# Fitting a nanobody to a PqqD family protein

A phenylalanine sits between two aspartates along a helix of the target, a PqqD family protein from Chloroflexota. The site also takes in a neighbouring helix and a stretch of strand. The binder is a 119-residue nanobody. All structures and binding effects here are inferred by computation, and none is measured.

Target sequence: MNNYPIIHPGLTWRLLDGEAVIVSPVTGEIRVLNQVGAEIWQMVANDFTFAQIVSAITKQYGLSAKEAESDLSNFLVDLEDRGLISWQK

Starting nanobody: QVKLQESGGGLVQPGESLTLSCAVSVRNFSRFDMGWYRQAPGKQREMVASITSGGTTNYLDSVKGRFTVSRDNTKNTVKLQMNSLKPEDTAIYYCNADLPFIRDDGEYWGQGTQVTVSS

Co-folded model of the target and the binder:
Amino acid sequence: MNNYPIIHPGLTWRLLDGEAVIVSPVTGEIRVLNQVGAEIWQMVANDFTFAQIVSAITKQYGLSAKEAESDLSNFLVDLEDRGLISWQK
Amino acid sequence: QVKLQESGGGLVQPGESLTLSCAVSVRNFSRFDMGWYRQAPGKQREMVASITSGGTTNYLDSVKGRFTVSRDNTKNTVKLQMNSLKPEDTAIYYCNADLPFIRDDGEYWGQGTQVTVSS
């Protein structure tokens, strides 16, 4: 079963000039994702699995699968630590 | 949430050594890429050394062979060993933590520590 990240249902976010501005529902802190991060965030919002996002990043940006997996994992763990996503089995 | 604090700067003579340390207060420290940057008066900030979460290091050409970056994931620290210091190494040195896909803000930078190499 592929894990996939889920956006916290109570959070507020907006796209501004290709970047994502996200407000933590717990702390009120603002998280700004760059253009690539905003694209990943939108894939998460559309229920992409971890593996599907890795594939998309690899194709779009020319990263190796290893680089994409590592970068994506580190990114999503930070989002989870901030209460912005959780994981669905 | 993220807090970085540099230490170990000071005044030294040419040819001497210093060790800079960065204490990092963050969850999952081992997942961050870490770096040392410096900024001399009137110059732009430049990368001096970096160490990825996987341990791969990279160095500014002018410091290769003299500077060594290392990390201790159990103590959440990054160190910069600076040997054979030269007057041109005089700068404020900053510790930086990086995650992919996030727009940089001030929360991932330390306050800096001054290194002065007298001539």
């Amino acid at each position: 079963m592929n894990n996939y990240p889920i956006i916290h249902p109570g959070l507020t976010w907006r796209l501004l000039d290709g970047e994502a501005v996200i407000v933590s529902p717990v702390t009120g802190e603002i998280r700004v994702l760059n253009q690539v991060g905003a694209e990943i965030w939108q894939m998460v919002a559309n229920d992409f699995t971890f593996a599907q996002i890795v594939s998309a990043i690899t194709k779009q940006y020319g990263l190796s699968a290893k680089e994409a997996e590592s970068d994506l994992s580190n990114f999503l763990v930070d989002l989870e630590d901030r209460g912005l996503i959780s994981w669905q089995k | 949430q993220v807090k970085l604090q540099e230490s170990g700067g000071g005044l030294v003579q040419p040819g001497e050594s210093l060790t800079l340390s960065c204490a990092v207060s963050v969850r999952n420290f081992s997942r961050f890429d870490m770096g040392w940057y410096r900024q001399a008066p009137g110059k732009q900030r430049e990368m001096v050394a970096s160490i990825t979460s996987g341990g791969t290091t990279n160095y500014l050409d002018s410091v290769k062979g003299r500077f060594t970056v290392s990390r201790d994931n159990t103590k959440n620290t990054v160190k910069l060993q600076m040997n054979s210091l030269k007057p041109e190494d005089t700068a404020i040195y900053y510790c930086n933590a990086d995650l992919p896909f996030i727009r940089d803000d001030g929360e991932y930078w330390g306050q800096g520590t001054q290194v002065t190499v007298s001539s």

Numbering runs sequentially along each chain, not by an antibody scheme. Every replacement is in the binder, and target residues are marked as such. Each variant is made from, and compared with, the working design: the best so far.

## Variant 1

Problem: How does p.Leu99Phe in CDR3 fare?

Solution: Predicted affinity is lower. Leu99 rests against target Asp78, whereas the phenylalanine variant has no reliable pose. The larger ring may be hard to accommodate in this setting. The starting design stays.

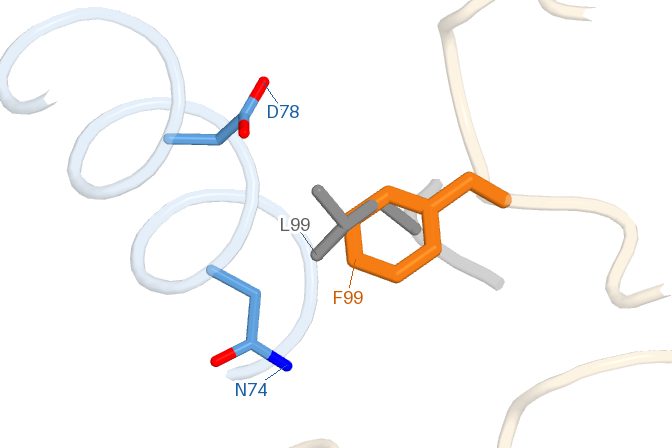
The p.Leu99Phe replacement near target Asn74 and Asp78, with the old side chain gray, the new one orange and target residues blue. Only one of the repeated predictions is pictured each time, with dashes for its possible hydrogen bonds; the description keeps to bonds found in a majority of the models.

## Variant 2

Problem: What follows from reversing a CDR1 charge with p.Arg31Glu?

Solution: Computed binding goes down. Binder Arg31 hydrogen-bonds to target Asn74 and lies against target Val77. Glutamate leaves the placement uncertain, perhaps because target Asp78 and Asp81 repel it. Arginine stays.

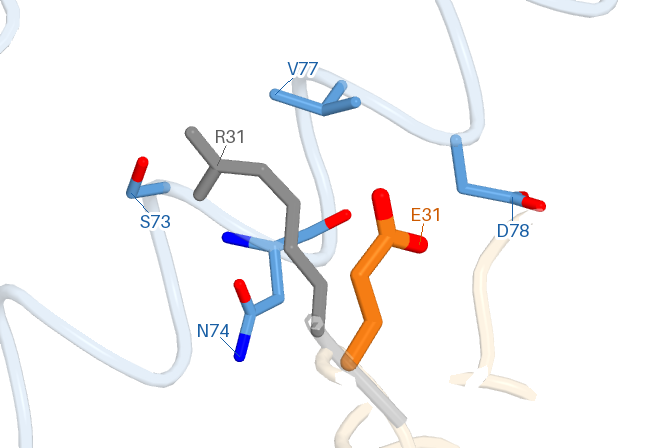
The p.Arg31Glu replacement near target Asn74, Val77 and Asp78.

## Variant 3

Problem: What do p.Thr52His and p.Gly54Ala do together in CDR2?

Solution: The pair scores above the starting design and becomes the working design. Neither old residue holds a steady contact. His52 now meets target Glu67 and hydrogen-bonds to target Asp71, while Ala54 grazes target Ser70. Binder Ser53 and Thr56 gain hydrogen bonds to target Asn74 and Glu67, respectively, though binder Asn28 loses its bond to target Asp81. Recruiting CDR2 probably helps, but the credit cannot be divided.

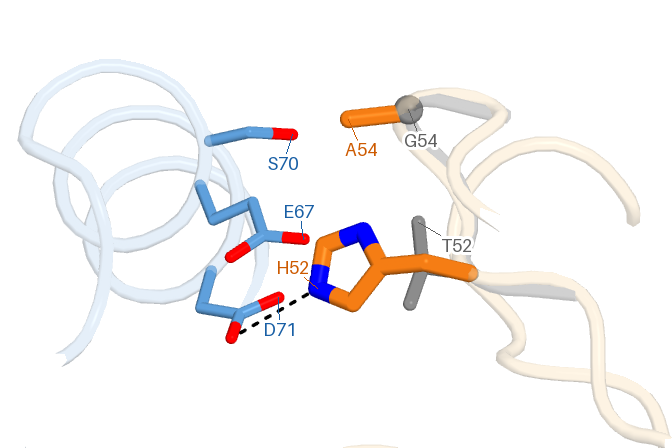
The p.Thr52His and p.Gly54Ala replacements near target Glu67, Ser70 and Asp71, with the old binder laid onto the new pose.

## Variant 4

Problem: How does CDR2 respond to p.Ser53Arg?

Solution: By the model, this variant is far less likely to bind. Ser53 hydrogen-bonds to target Asn74, and with arginine no dependable pose emerges. A long side chain probably crowds the helix. Serine stays.

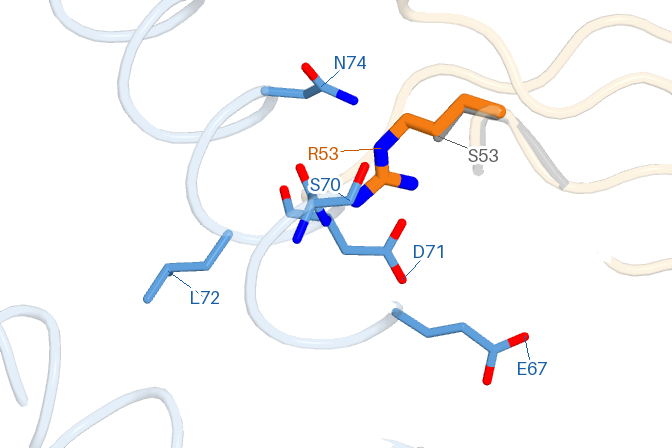
The p.Ser53Arg variant laid onto the earlier pose, near target Ser70, Asp71 and Asn74.

## Variant 5

Problem: What does p.Leu99Phe do in the present working design?

Solution: This time predicted affinity is higher, and Phe99 is kept. Leucine here only brushes target Asp78, while the ring spreads across target Asn74, Phe75 and Asp78. The changed CDR2 may position the binder so that the ring fits: a replacement's effect depends on its background.

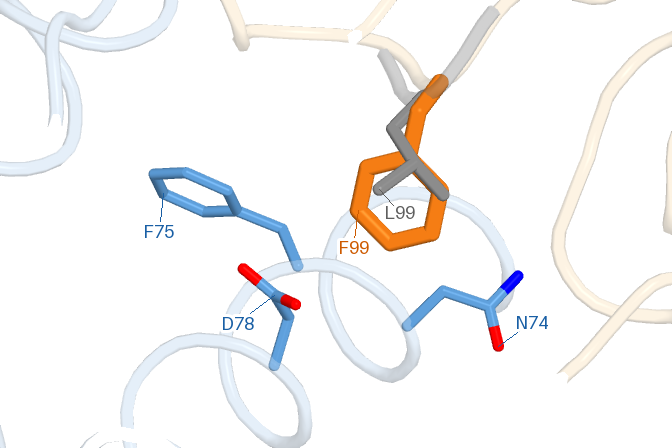
The p.Leu99Phe replacement near target Asn74, Phe75 and Asp78.

## Variant 6

Problem: Does adding a hydroxyl with p.Phe101Tyr matter in CDR3?

Solution: Computed binding is about the same. Both rings nestle among target Val36, Gly37, Ile40, Asp71 and Phe75, and both residues pair their backbone with target Asn34. The hydroxyl finds no new partner, and Phe101 stays.

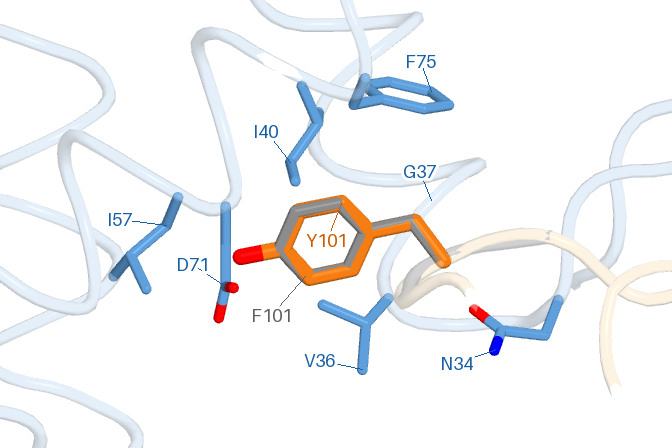
The p.Phe101Tyr replacement among target Val36, Gly37, Ile40 and Phe75.

## Variant 7

Problem: What happens when p.Arg103Gly removes a CDR3 side chain?

Solution: The variant scores below the working design and is dropped. Arg103 lies along target Glu19, Val32, Leu33 and Asn34, forming a salt bridge with the glutamate. Glycine retains only the backbone bond to target Val32. Binder Ile102 gains a backbone bond, but binder Phe99 and Asp104 lose contacts. Lost packing, lost charge or added flexibility could be responsible.

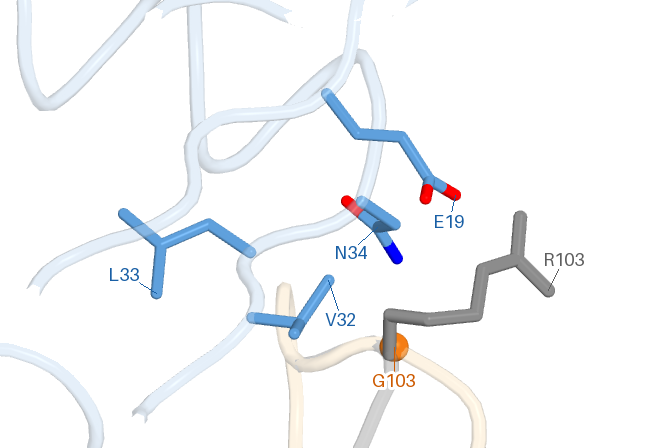
The p.Arg103Gly replacement near target Glu19, Val32, Leu33 and Asn34.

## Variant 8

Problem: How do p.Ile102Val and p.Arg103Leu fare together in CDR3?

Solution: Computed binding goes up, and both carry forward. Val102 touches target Arg31 and Phe75, as isoleucine does. Leu103 keeps arginine's packing partners and backbone bond without the salt bridge. Set beside glycine, this suggests that covering the strand matters more than charge, though neither replacement is tested alone.

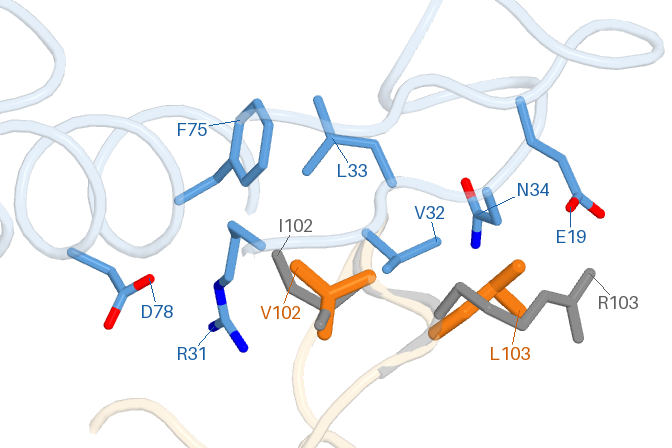
The p.Ile102Val and p.Arg103Leu replacements near target Glu19, Arg31, Val32 and Phe75.

## Variant 9

Problem: What is the effect of p.Phe101Asn in CDR3?

Solution: Predicted affinity is far lower, so Phe101 stays. The variant has no trustworthy pose. Small, polar asparagine probably cannot fill the largely hydrophobic pocket by target Val36, Ile40 and Phe75, which accepts either aromatic ring.

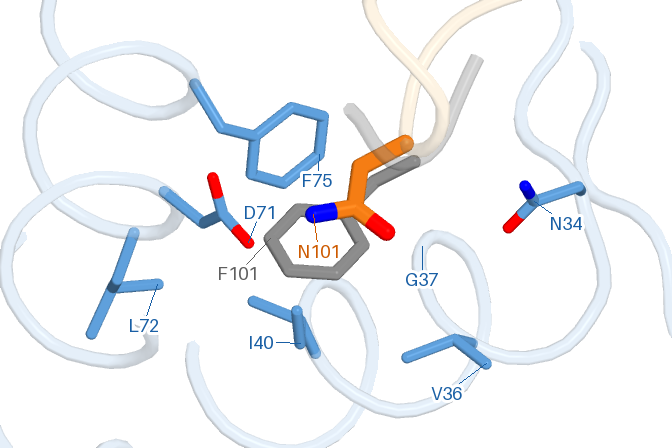
The p.Phe101Asn variant laid onto the earlier pose, near target Val36, Ile40 and Phe75.

## Variant 10

Problem: What does the CDR3 charge reversal p.Asp98Lys do?

Solution: The model makes this variant more likely to bind, and Lys98 is adopted. Neither residue touches the target steadily, so contacts do not explain the gain. Longer-range attraction to the acidic site is one possibility.

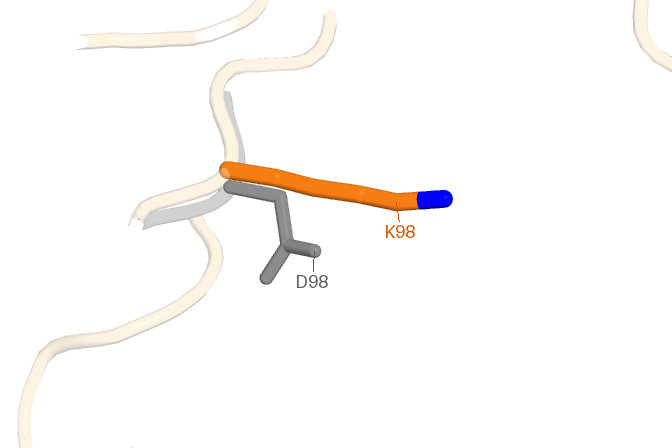
The p.Asp98Lys replacement, with no target residue close enough to draw.

## Variant 11

Problem: How does p.Ala54Gln in CDR2 combine with p.Phe99Tyr in CDR3?

Solution: Computed binding drops sharply, and neither is kept. In the working design, Ala54 leans on target Lys66 and Phe99 covers target Asn74, Phe75 and Asp78. The variant cannot be placed with confidence. Added bulk at either position could be the cause.

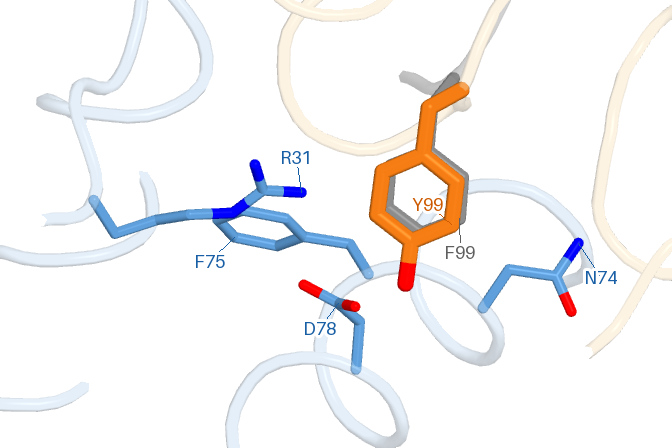
The p.Phe99Tyr replacement near target Asn74, Phe75 and Asp78, with the variant laid onto the earlier pose.

## Variant 12

Problem: What comes of p.Arg31Lys in CDR1 with p.His52Thr in CDR2?

Solution: The pair scores far below the working design and is discarded. Lysine keeps contact with target Asn74 and Val77 but lacks the salt bridge that arginine now makes to target Asp81. Threonine loses histidine's hold on target Glu67 and Asp71, and binder Ala54 and Thr56 slip off target Lys66. Either loop's losses could matter.

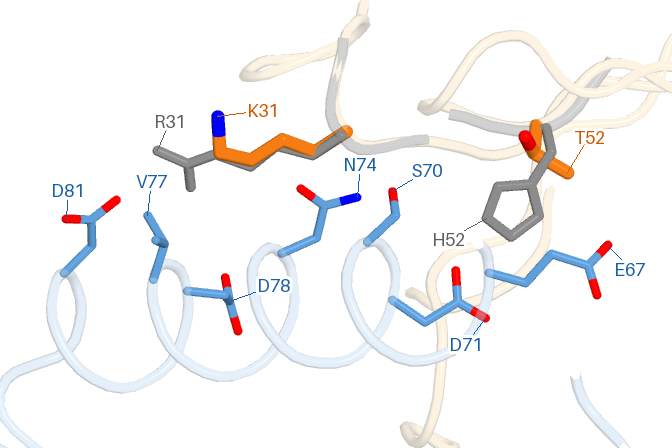
The p.Arg31Lys and p.His52Thr replacements near target Glu67, Asp71, Asn74 and Asp81.

## Variant 13

Problem: How does p.Ala54Pro in CDR2 fare alongside p.Phe99Leu in CDR3?

Solution: Predicted affinity is much lower, and both are dropped. No reliable pose remains to show contacts with target Lys66 or the helix around target Phe75. Proline may distort CDR2, and leucine may cover less than the ring; their effects are not separated.

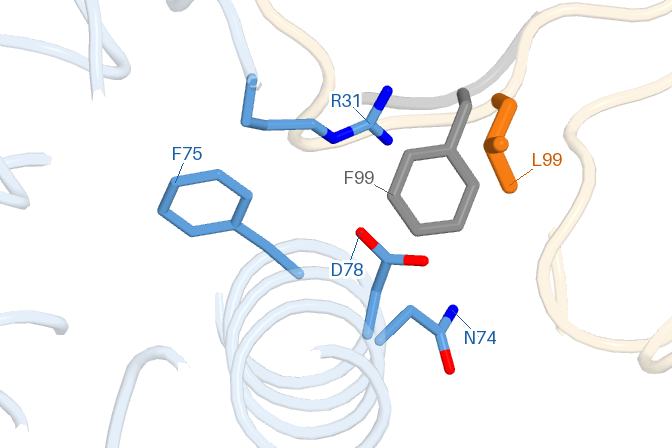
The p.Phe99Leu replacement near target Asn74, Phe75 and Asp78, with the variant laid onto the earlier pose.

## Variant 14

Problem: What do p.Phe99Tyr and p.Asp104Glu do together in CDR3?

Solution: Binding becomes far less likely by the model, so neither is kept. Tyr99 gains a hydrogen bond to the backbone of target Asn74 but leaves target Phe75. Glu104 keeps the salt bridge to target Arg31, yet loses the backbone bond to it and the packing against target Val32. Binder Arg31, Thr56 and Leu103 also lose contacts. Tyr99 appears in two steep declines, which makes it suspect, though it is never isolated.

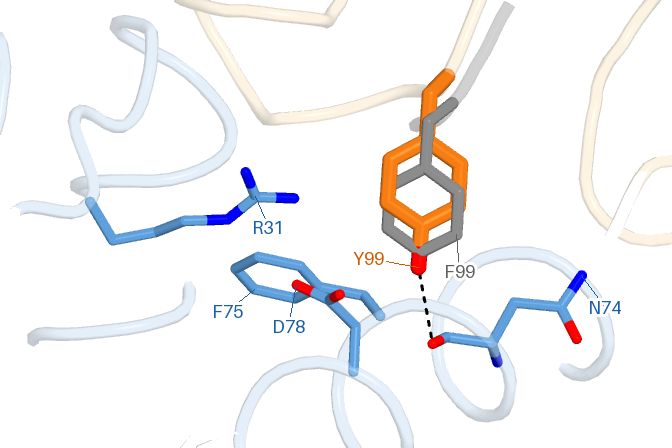
The p.Phe99Tyr replacement near target Arg31, Asn74, Phe75 and Asp78.

## Variant 15

Problem: How does CDR2 take p.His52Tyr with p.Thr56Lys?

Solution: Computed binding goes down steeply, and the working design stands. Tyr52 still touches target Glu67 but lacks the hydrogen bond to target Asp71. Lys56 trades a hydrogen bond to target Glu67 for a salt bridge, while both it and binder Ala54 lose target Lys66. The new charge pair apparently cannot offset the poorer fit.

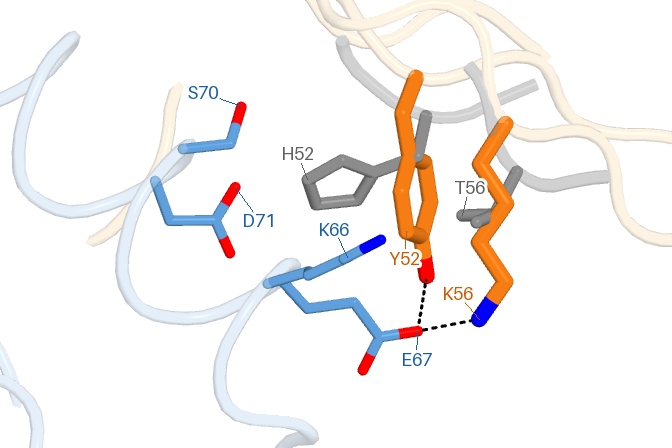
The p.His52Tyr and p.Thr56Lys replacements near target Lys66, Glu67 and Asp71.

## Variant 16

Problem: What changes when p.Asp104Gln removes a CDR3 charge?

Solution: The variant scores about level with the working design, and Asp104 stays. Glutamine gives up the salt bridge to target Arg31 but makes backbone bonds to target Arg31 and Val32. Binder Leu103 loses some packing. The charge seems dispensable while the backbone remains engaged.

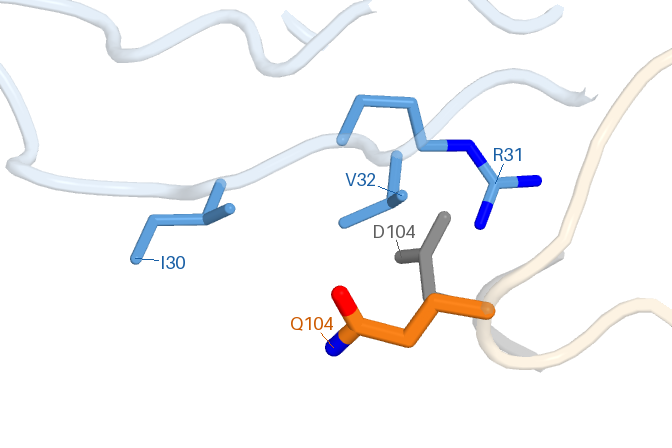
The p.Asp104Gln replacement near target Ile30, Arg31 and Val32.

## Variant 17

Problem: Does p.Ser30Thr in CDR1 make a difference?

Solution: Predicted affinity hardly moves, and Ser30 stays. Serine has no steady contact, threonine only skims target Asn74, and binder Thr56 loses its contact with target Lys66. The position seems peripheral.

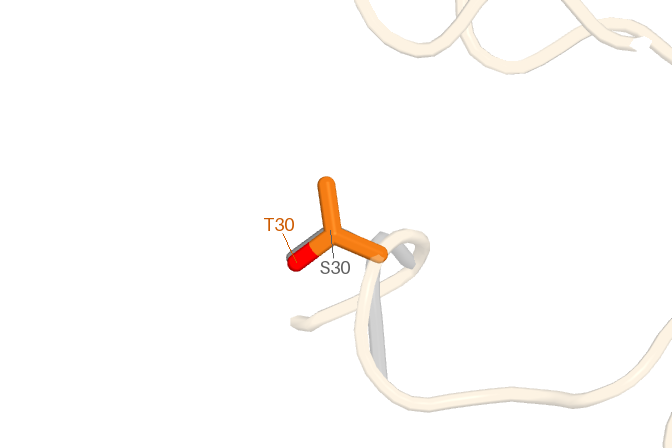
The p.Ser30Thr replacement, with no target residue close enough to draw.

## Variant 18

Problem: What is the effect of p.Asp33Ser in CDR1?

Solution: Predicted affinity rises, and Ser33 joins the working design. Binder Asp33 sits close to target Asp71, placing two negative charges together. Neutral serine makes only slight contact there, so the gain probably comes from relieving repulsion.

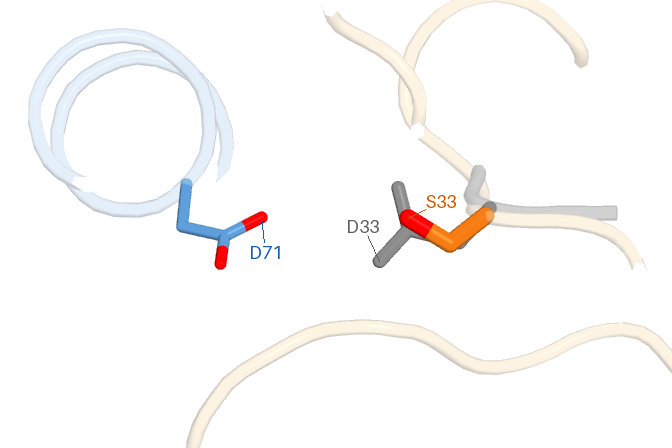
The p.Asp33Ser replacement near target Asp71.

## Variant 19

Problem: How does p.Pro100Arg in CDR3 fare?

Solution: It scores far below the working design, and Pro100 stays. Both residues lie against target Asp71. Arginine even adds a salt bridge, and binder His52 gains packing there, so contacts do not explain the decline. Proline's rigidity may hold the loop in shape for neighbouring Phe99 and Phe101.

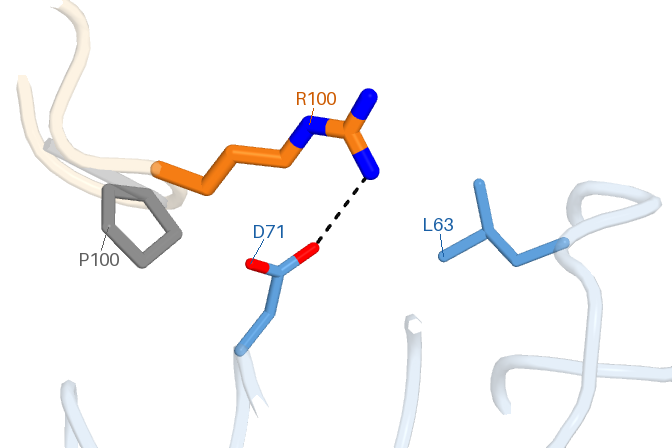
The p.Pro100Arg replacement near target Leu63 and Asp71.

## What this target wants

The best design overall is variant 18, which carries p.Asp33Ser, p.Thr52His, p.Gly54Ala, p.Asp98Lys, p.Leu99Phe, p.Ile102Val and p.Arg103Leu. It scores far above the start, with a confidently predicted interface.

Final nanobody: QVKLQESGGGLVQPGESLTLSCAVSVRNFSRFSMGWYRQAPGKQREMVASIHSAGTTNYLDSVKGRFTVSRDNTKNTVKLQMNSLKPEDTAIYYCNAKFPFVLDDGEYWGQGTQVTVSS

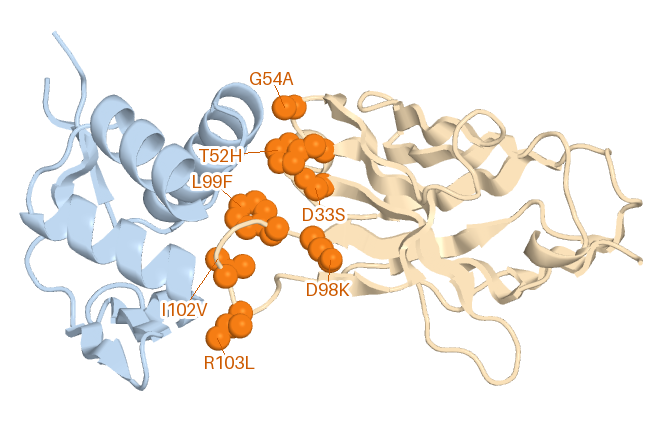
The final complex, with the target pale blue, the binder pale orange and side chains that differ from the start as orange spheres.

The predictions favor a CDR3 with an aromatic ring at 101 in the pocket by target Phe75, proline at 100 and, once CDR2 is engaged, phenylalanine at 99. Binder Val102 and Leu103 supply nonpolar packing, while positions 103 and 104, the latter aspartate or glutamine, bond through their backbones to the target strand.

Along the acidic helix, they favor binder Arg31 by target Asn74 and Asp81, and His52 by target Asp71, followed by compact Ser53, Ala54 and Thr56.

They disfavor acids at binder positions 31, 33 and 98, arginine at 53, glycine at 103 and a small polar residue at 101. A new salt bridge is no guarantee: in these models, close fit appears to count for more.